Substitutions in a minibinder for an integrase

The target is an integrase from Acidisarcina polymorpha, possibly a single domain of it: MDEMVTKGYAEPVKASFASLLPHYLKHQKPRLRQRSYERTSGIVENQLRPFFGSMPMASIRRAEIQEYVTERAGQISAGGVTKELNVLKHLLGLALNGN

The starting binder has 94 residues: SDAADEALDEIEEGFGANIRFFQKLAKNDPKLYQKLYEIELDRFDDDDDDDDDDGDDEFFRLLAEYDPEAARKAKIFEKAFDRLAKAVERRDKS

A model of the two together, with the target as the first chain:
Amino acid sequence: MDEMVTKGYAEPVKASFASLLPHYLKHQKPRLRQRSYERTSGIVENQLRPFFGSMPMASIRRAEIQEYVTERAGQISAGGVTKELNVLKHLLGLALNGN
Amino acid sequence: SDAADEALDEIEEGFGANIRFFQKLAKNDPKLYQKLYEIELDRFDDDDDDDDDDGDDEFFRLLAEYDPEAARKAKIFEKAFDRLAKAVERRDKS
Repeated sequence: MDEMVTKGYAEPVKASFASLLPHYLKHQKPRLRQRSYERTSGIVENQLRPFFGSMPMASIRRAEIQEYVTERAGQISAGGVTKELNVLKHLLGLALNGN
Repeated sequence: SDAADEALDEIEEGFGANIRFFQKLAKNDPKLYQKLYEIELDRFDDDDDDDDDDGDDEFFRLLAEYDPEAARKAKIFEKAFDRLAKAVERRDKS
């Protein structure tokens, strides 16, 4: 009875950012409208995974987030950065619950 | 940039403390842990056509029933991200 059932959950703290991504995207696909899912999956695969993917969740700190924001704000509009931050927020919020 | 720095500090502080809490919750009450995880998967709405999110209320209510301090810390984390996004928007418009 004390054993945790690890069904689709990432282990806390040591799980890499990338380990969350398949489950997250699979869950979002039926929940979001097609255009929203395409935007979200594009952000995940083209921006977040290359930048954060190999990082353990616990190693993502203010310096890493600041670097991401600074780099992206030089490439896209503030509205685009905000959308990327919302996806990042959701994934880091899952780390609060699924880490 | 002072506002962005404060938001980043709050994000880092809240994230670390909350990871340790949820590790313990996963061991102590795995059913509540799983329920909160599934609610969190549904909380975020990228379309933002409504300002209320029913999943947010349920998540924080269930967490607060178990541990009010943990619920407060999780809310601070979310608000800090919102402040960071607003700081980025202000920088572009000035």

The site is mostly helical. Binder helix 1 lies against target R62, I65 and L96, and helix 2 against target H27, H90 and L94. An acidic binder loop faces target R33 and R39, while helix 4 runs along the target from A78 to L92.

All structures and binding outcomes here come from computation, not measurement. Each round makes substitutions in the reference, the best binder so far.

Problem: What do D47E in the loop and A85K and E89K in helix 4 do together?

Solution: Predicted stability is essentially unchanged, and the reference stays. Binder position 47 loses its salt bridge to target R33, and position 89 its hydrogen bond to target T82. The new K85 hydrogen-bonds to target N86 but approaches the like charge of target K89. Gains and losses may cancel.

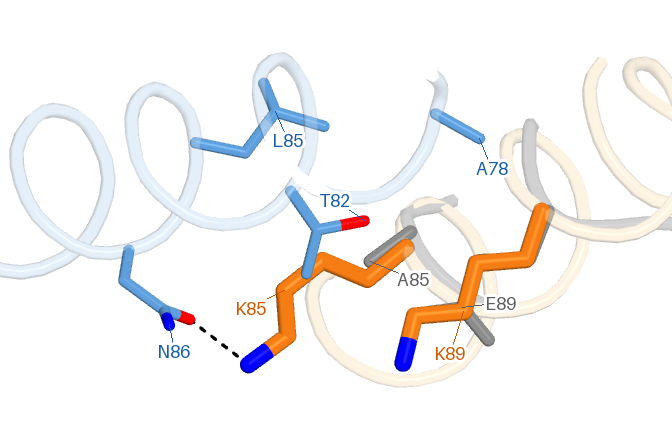
A85K and E89K near target A78, T82, L85 and N86, with old side chains gray, new ones orange and target residues blue. Here and below, any dashes link polar atoms that lie close in one sampled model; the text counts only contacts that most of the models share.

Problem: How does the binder fare with L41T and D42N in helix 2?

Solution: The pair is predicted to destabilize the complex and is dropped. Binder L41 packs against target H27 and L94, while D42 hydrogen-bonds to H27 and rests on target R31. The variant has no reliable pose, so less nonpolar bulk and a lost charge are both possible causes.

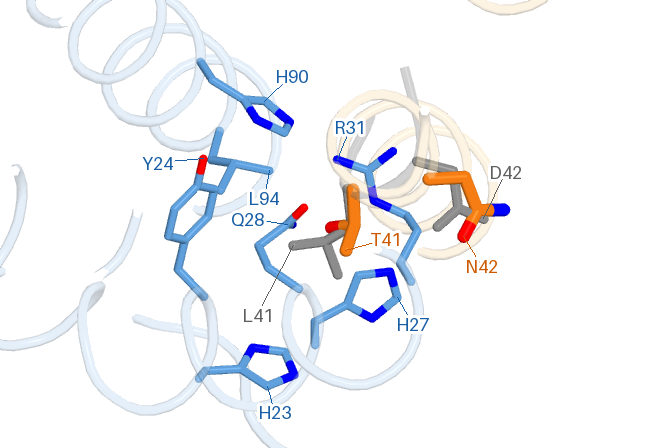
L41T and D42N, overlaid on the earlier pose, near target H27, Q28, R31 and L94.

Problem: What follows from L8G in helix 1?

Solution: A less stable complex is predicted, so the leucine stays. It lies against target R62, I65 and Q66. Glycine has no side chain to fill that space and favors helices poorly, which may explain why the binder can no longer be placed with confidence.

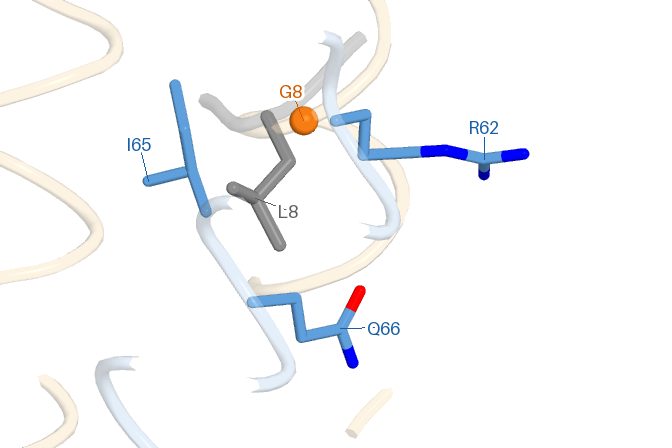
L8G beside target R62, I65 and Q66.

Problem: What is the effect of Y33A in helix 2 with D92E in helix 4?

Solution: They are predicted to stabilize the complex, and this variant becomes the reference. Alanine gives up the tyrosine's packing and hydrogen bonding with target N97 and G98. Binder E92 bonds to the backbone of target A78 just as aspartate did, while binder E89 loses its bond to target T82. These contacts do not explain the gain.

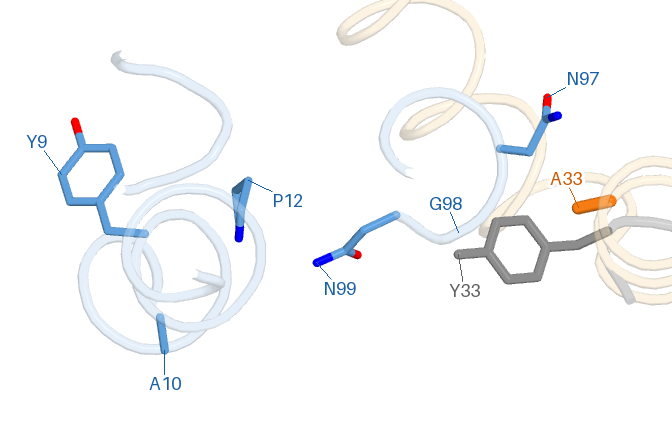
Y33A near target N97, G98 and N99.

Problem: Does D5E in helix 1 make a difference?

Solution: The prediction hardly moves, and D5 is retained. Either acid forms a salt bridge with target R62, suggesting that the extra length matters little. Binder E89 regains its bond to target T82, without evident benefit.

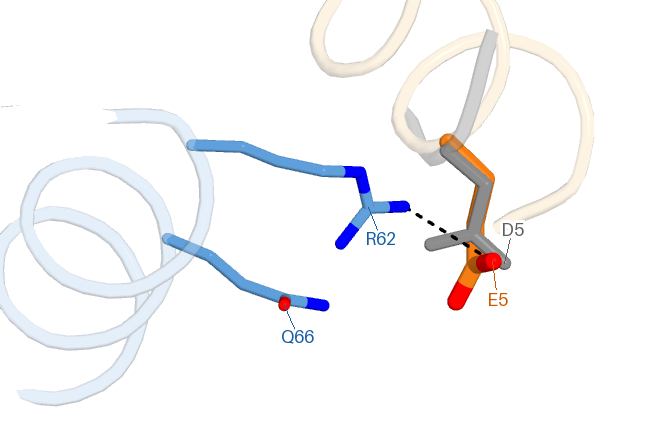
D5E near target R62 and Q66.

Problem: What happens with E40M in helix 2?

Solution: Methionine is predicted to stabilize the complex and joins the reference. Both residues pack against target H90, G93 and L94 and make a backbone hydrogen bond to H90. With the partners unchanged, the likely advantage is that a neutral, greasy side chain suits this patch better than a carboxylate, which is costly to shield from water.

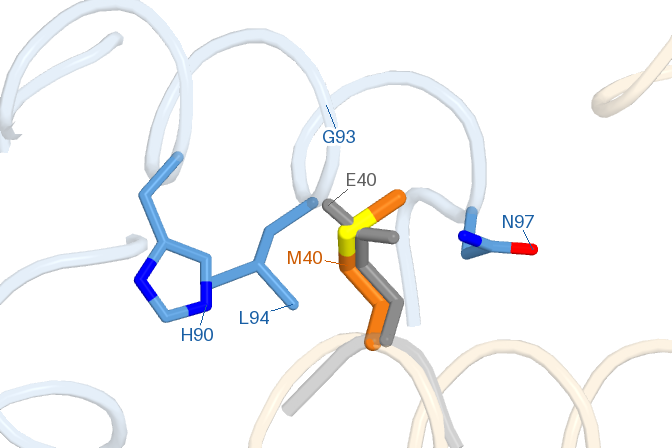
E40M against target H90, G93 and L94.

Problem: How does helix 1 respond to E12R and F15W?

Solution: The pair is predicted to destabilize the complex greatly and is discarded. Binder E12 forms a salt bridge with target R61 and bonds to the backbone of target R62, while F15 touches target L92 and L96. Arginine could repel the target's arginines and tryptophan could crowd its leucines, but no dependable pose emerges to check either idea.

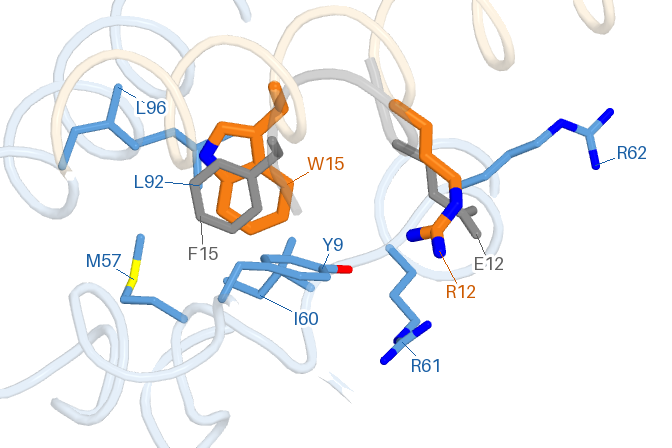
E12R and F15W near target R61, R62, L92 and L96.

Problem: What does L41A do on its own?

Solution: Strong destabilization is predicted, and the reference stands. Leucine packs against target H27 and L94 while its backbone bonds to target Q28 and R31. Alanine could offer the same backbone, yet the pose becomes uncertain, so the side chain's bulk probably holds this region in place.

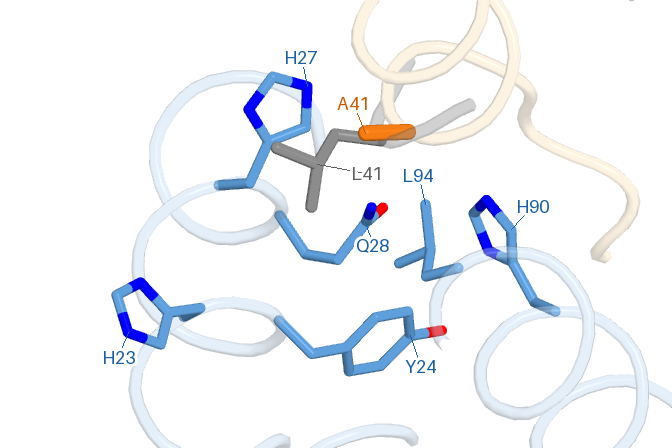
L41A among target H27, Q28, H90 and L94.

Problem: What comes of V88L in helix 4?

Solution: This substitution is predicted to stabilize the complex and is carried forward. Valine touches target A78 and V81, whereas leucine reaches target V69 instead. Binder F81 also loses contact with target L85. Longer nonpolar reach and leucine's greater preference for helices may both help.

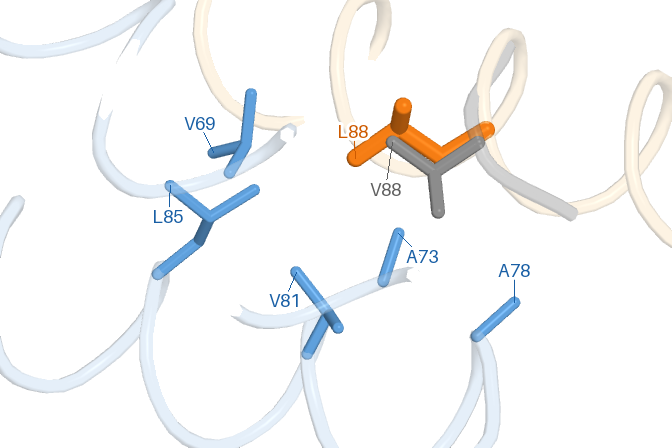
V88L near target V69, A78 and V81.

Problem: How do F81Q and E89N, both in helix 4, affect the complex?

Solution: They are predicted to destabilize it severely and are set aside. Binder F81 lies on target L88, K89 and L92, and binder E89 hydrogen-bonds to target T82. No convincing pose remains. Polar glutamine seems a poor match for the leucines, though E89N may contribute.

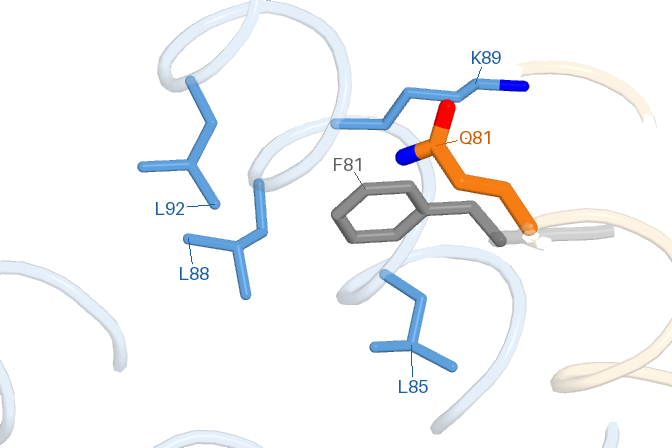
F81Q, overlaid on the earlier pose, near target L85, L88, K89 and L92.

Problem: What about N28E in helix 1, Y66R in helix 3 and A85K in helix 4?

Solution: The complex is predicted to be much less stable, so none is kept. Binder positions 28 and 66 make no lasting target contact before or after. K85 again bonds to target N86 near target K89, and binder F81 loses contact with target L88. Since A85K also appeared in the neutral first round, repulsion alone is a doubtful explanation, and the cause remains unclear.

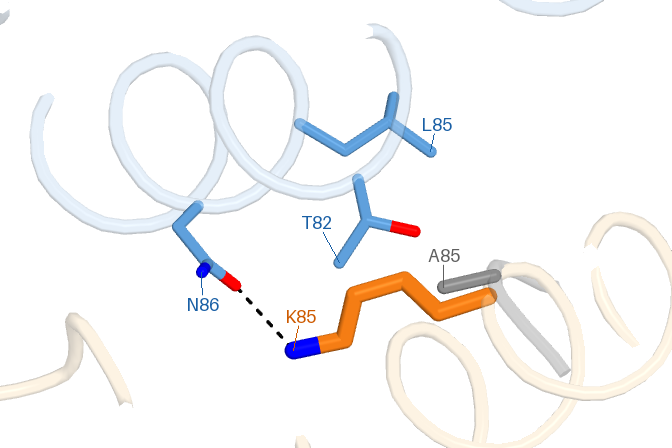
A85K beside target T82, L85 and N86.

Problem: What results from L8F in helix 1 with L41H in helix 2?

Solution: Marked destabilization is predicted, and both leucines stay. Binder L8 fits against target I65 and its neighbors, and L41 against target H27 and L94. Rigid rings may fit these spaces badly, and histidine adds polarity, but the variant's pose is too uncertain to assign blame.

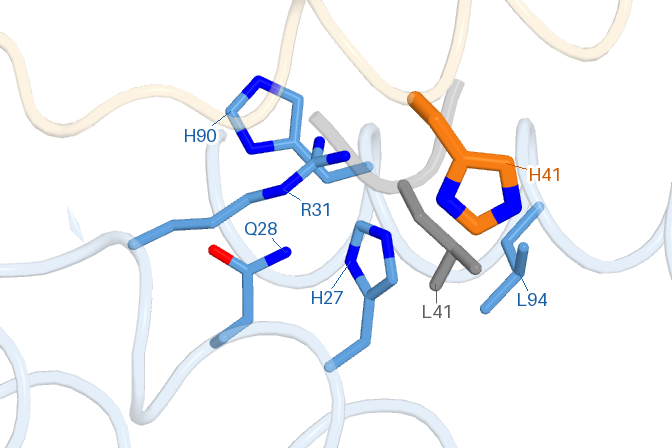
L41H near target H27, Q28, R31 and L94.

Problem: Where does combining D42E in helix 2 with F81Q in helix 4 lead?

Solution: It is predicted to destabilize the complex sharply, leaving the reference as it is. The changes affect the binder's hydrogen bond to target H27 and its ring against target L88 and L92, and no trustworthy pose is found. Both variants containing F81Q fare badly, which casts suspicion on it without isolating it.

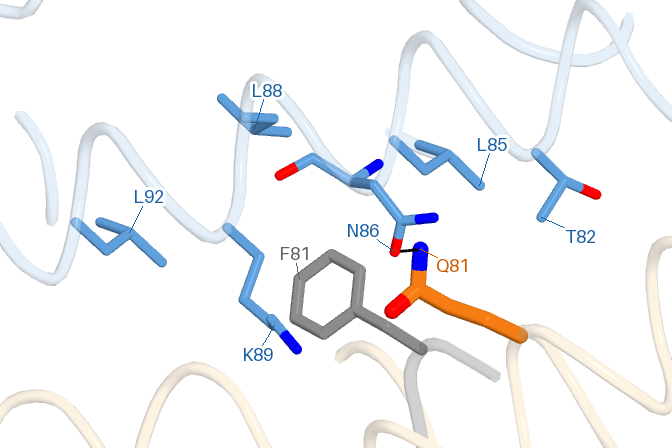
F81Q near target L85, L88, K89 and L92.

Problem: What does D42L do by itself?

Solution: A large loss of stability is predicted, and aspartate is retained. Leucine keeps the backbone bond to target R31 but loses the packing against it and the hydrogen bond to target H27. Binder E89 also loses its bond to target T82. A small acid appears better suited to this polar, basic spot.

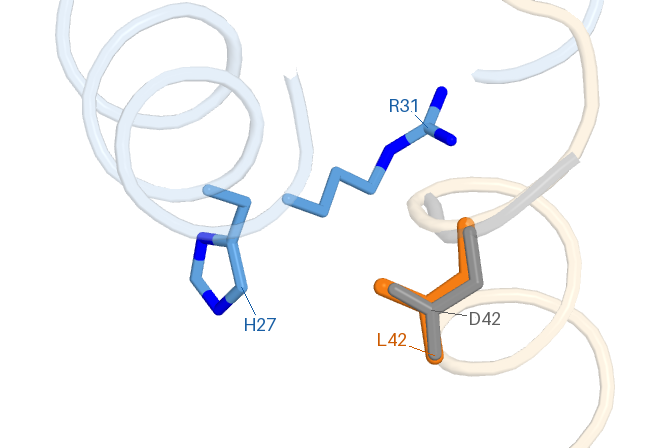
D42L beside target H27 and R31.

Problem: How do L8A in helix 1 and D47K in the loop play out?

Solution: Together they are predicted to destabilize the complex heavily, and neither is adopted. Alanine shortens the side chain facing target I65, while lysine reverses a charge that pairs with target R39 and K83. Either could account for the lack of a well-defined pose.

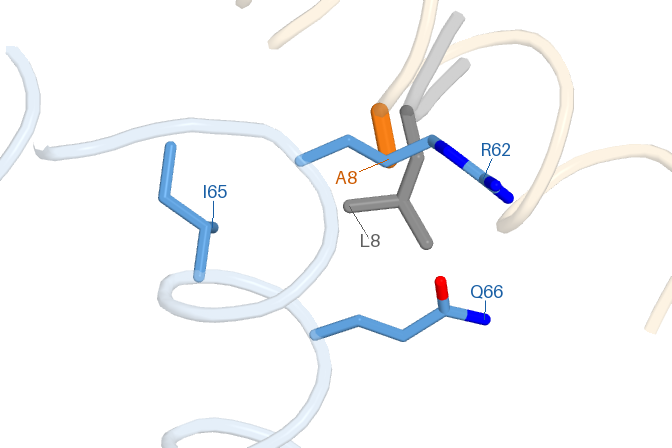
L8A near target R62, I65 and Q66.

Problem: What changes with G16E, Y37K and F59Y, in helices 1, 2 and 3 respectively?

Solution: The trio is predicted to stabilize the complex and forms the new reference. Binder E16 gains a salt bridge to target R61. K37 trades the tyrosine's contacts with target L94, N97 and G98 for target N99, and Y59 adds a hydrogen bond to N97. The new polar pairings plausibly help, but their shares cannot be separated.

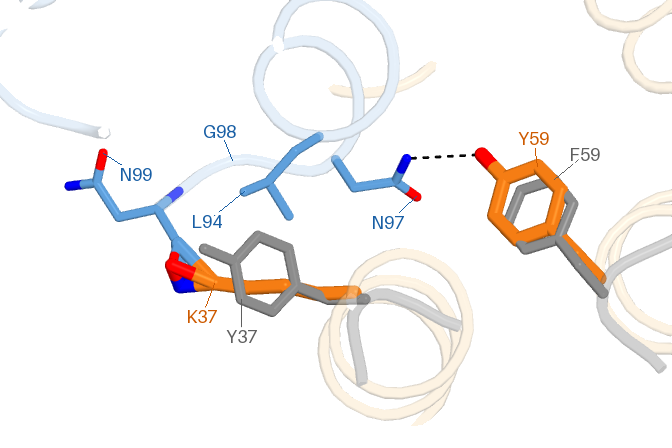
Y37K and F59Y near target L94, N97, G98 and N99.

Problem: What is the outcome of F15A in helix 1 with D46P in the loop?

Solution: Both enter the reference, as the pair is predicted to stabilize the complex. Alanine leaves target A58 and only grazes target L96. Proline exchanges a salt bridge to target R33 and a hydrogen bond to target S36 for packing on target L32. Binder D47 now bonds to S36, and binder L41 reaches target Y24. Proline may stiffen the loop usefully, though neither substitution is tested alone.

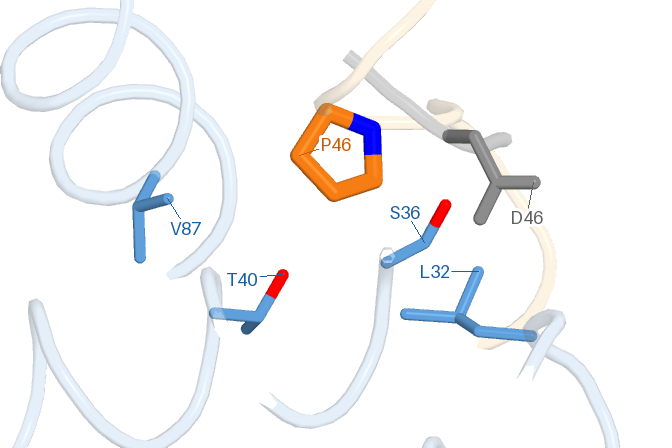
D46P, with the old binder overlaid on the new pose, near target L32, S36 and T40.

The best design has a confidently modelled interface and is predicted to form a far more stable complex than the start: SDAADEALDEIEEGAEANIRFFQKLAKNDPKLAQKLKEIMLDRFDPDDDDDDDDGDDEYFRLLAEYDPEAARKAKIFEKAFDRLAKALERREKS

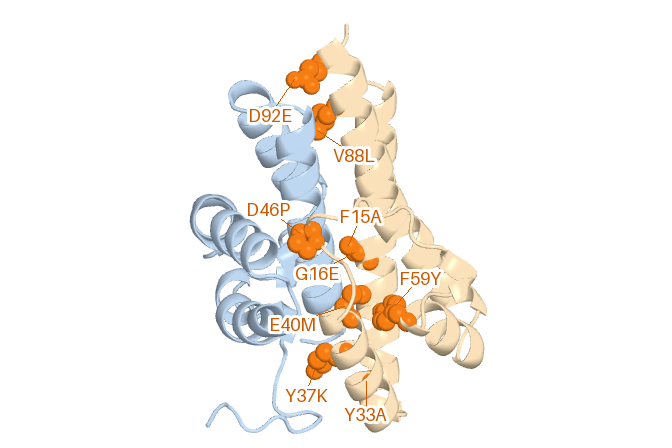
The final complex, with the target pale blue, the binder pale orange and side chains that differ from the start as orange spheres.

For this target, the predictions favor leucine at binder position 8 against target I65, leucine at 41 against target H27 and L94, and aspartate at 42 beside target H27 and R31. Methionine at 40 and leucine at 88 improve on the starting residues. With less direct evidence, the predictions also favor phenylalanine at 81 over the target's leucines and acids on helix 1 facing target R61 and R62. They argue against shrinking L8 or L41, making position 42 greasy and, more tentatively, placing positive charge at 12 or 47. Not every contact needs preserving: the aromatic rings at binder positions 15, 33 and 37 all disappear in variants predicted to be more stable.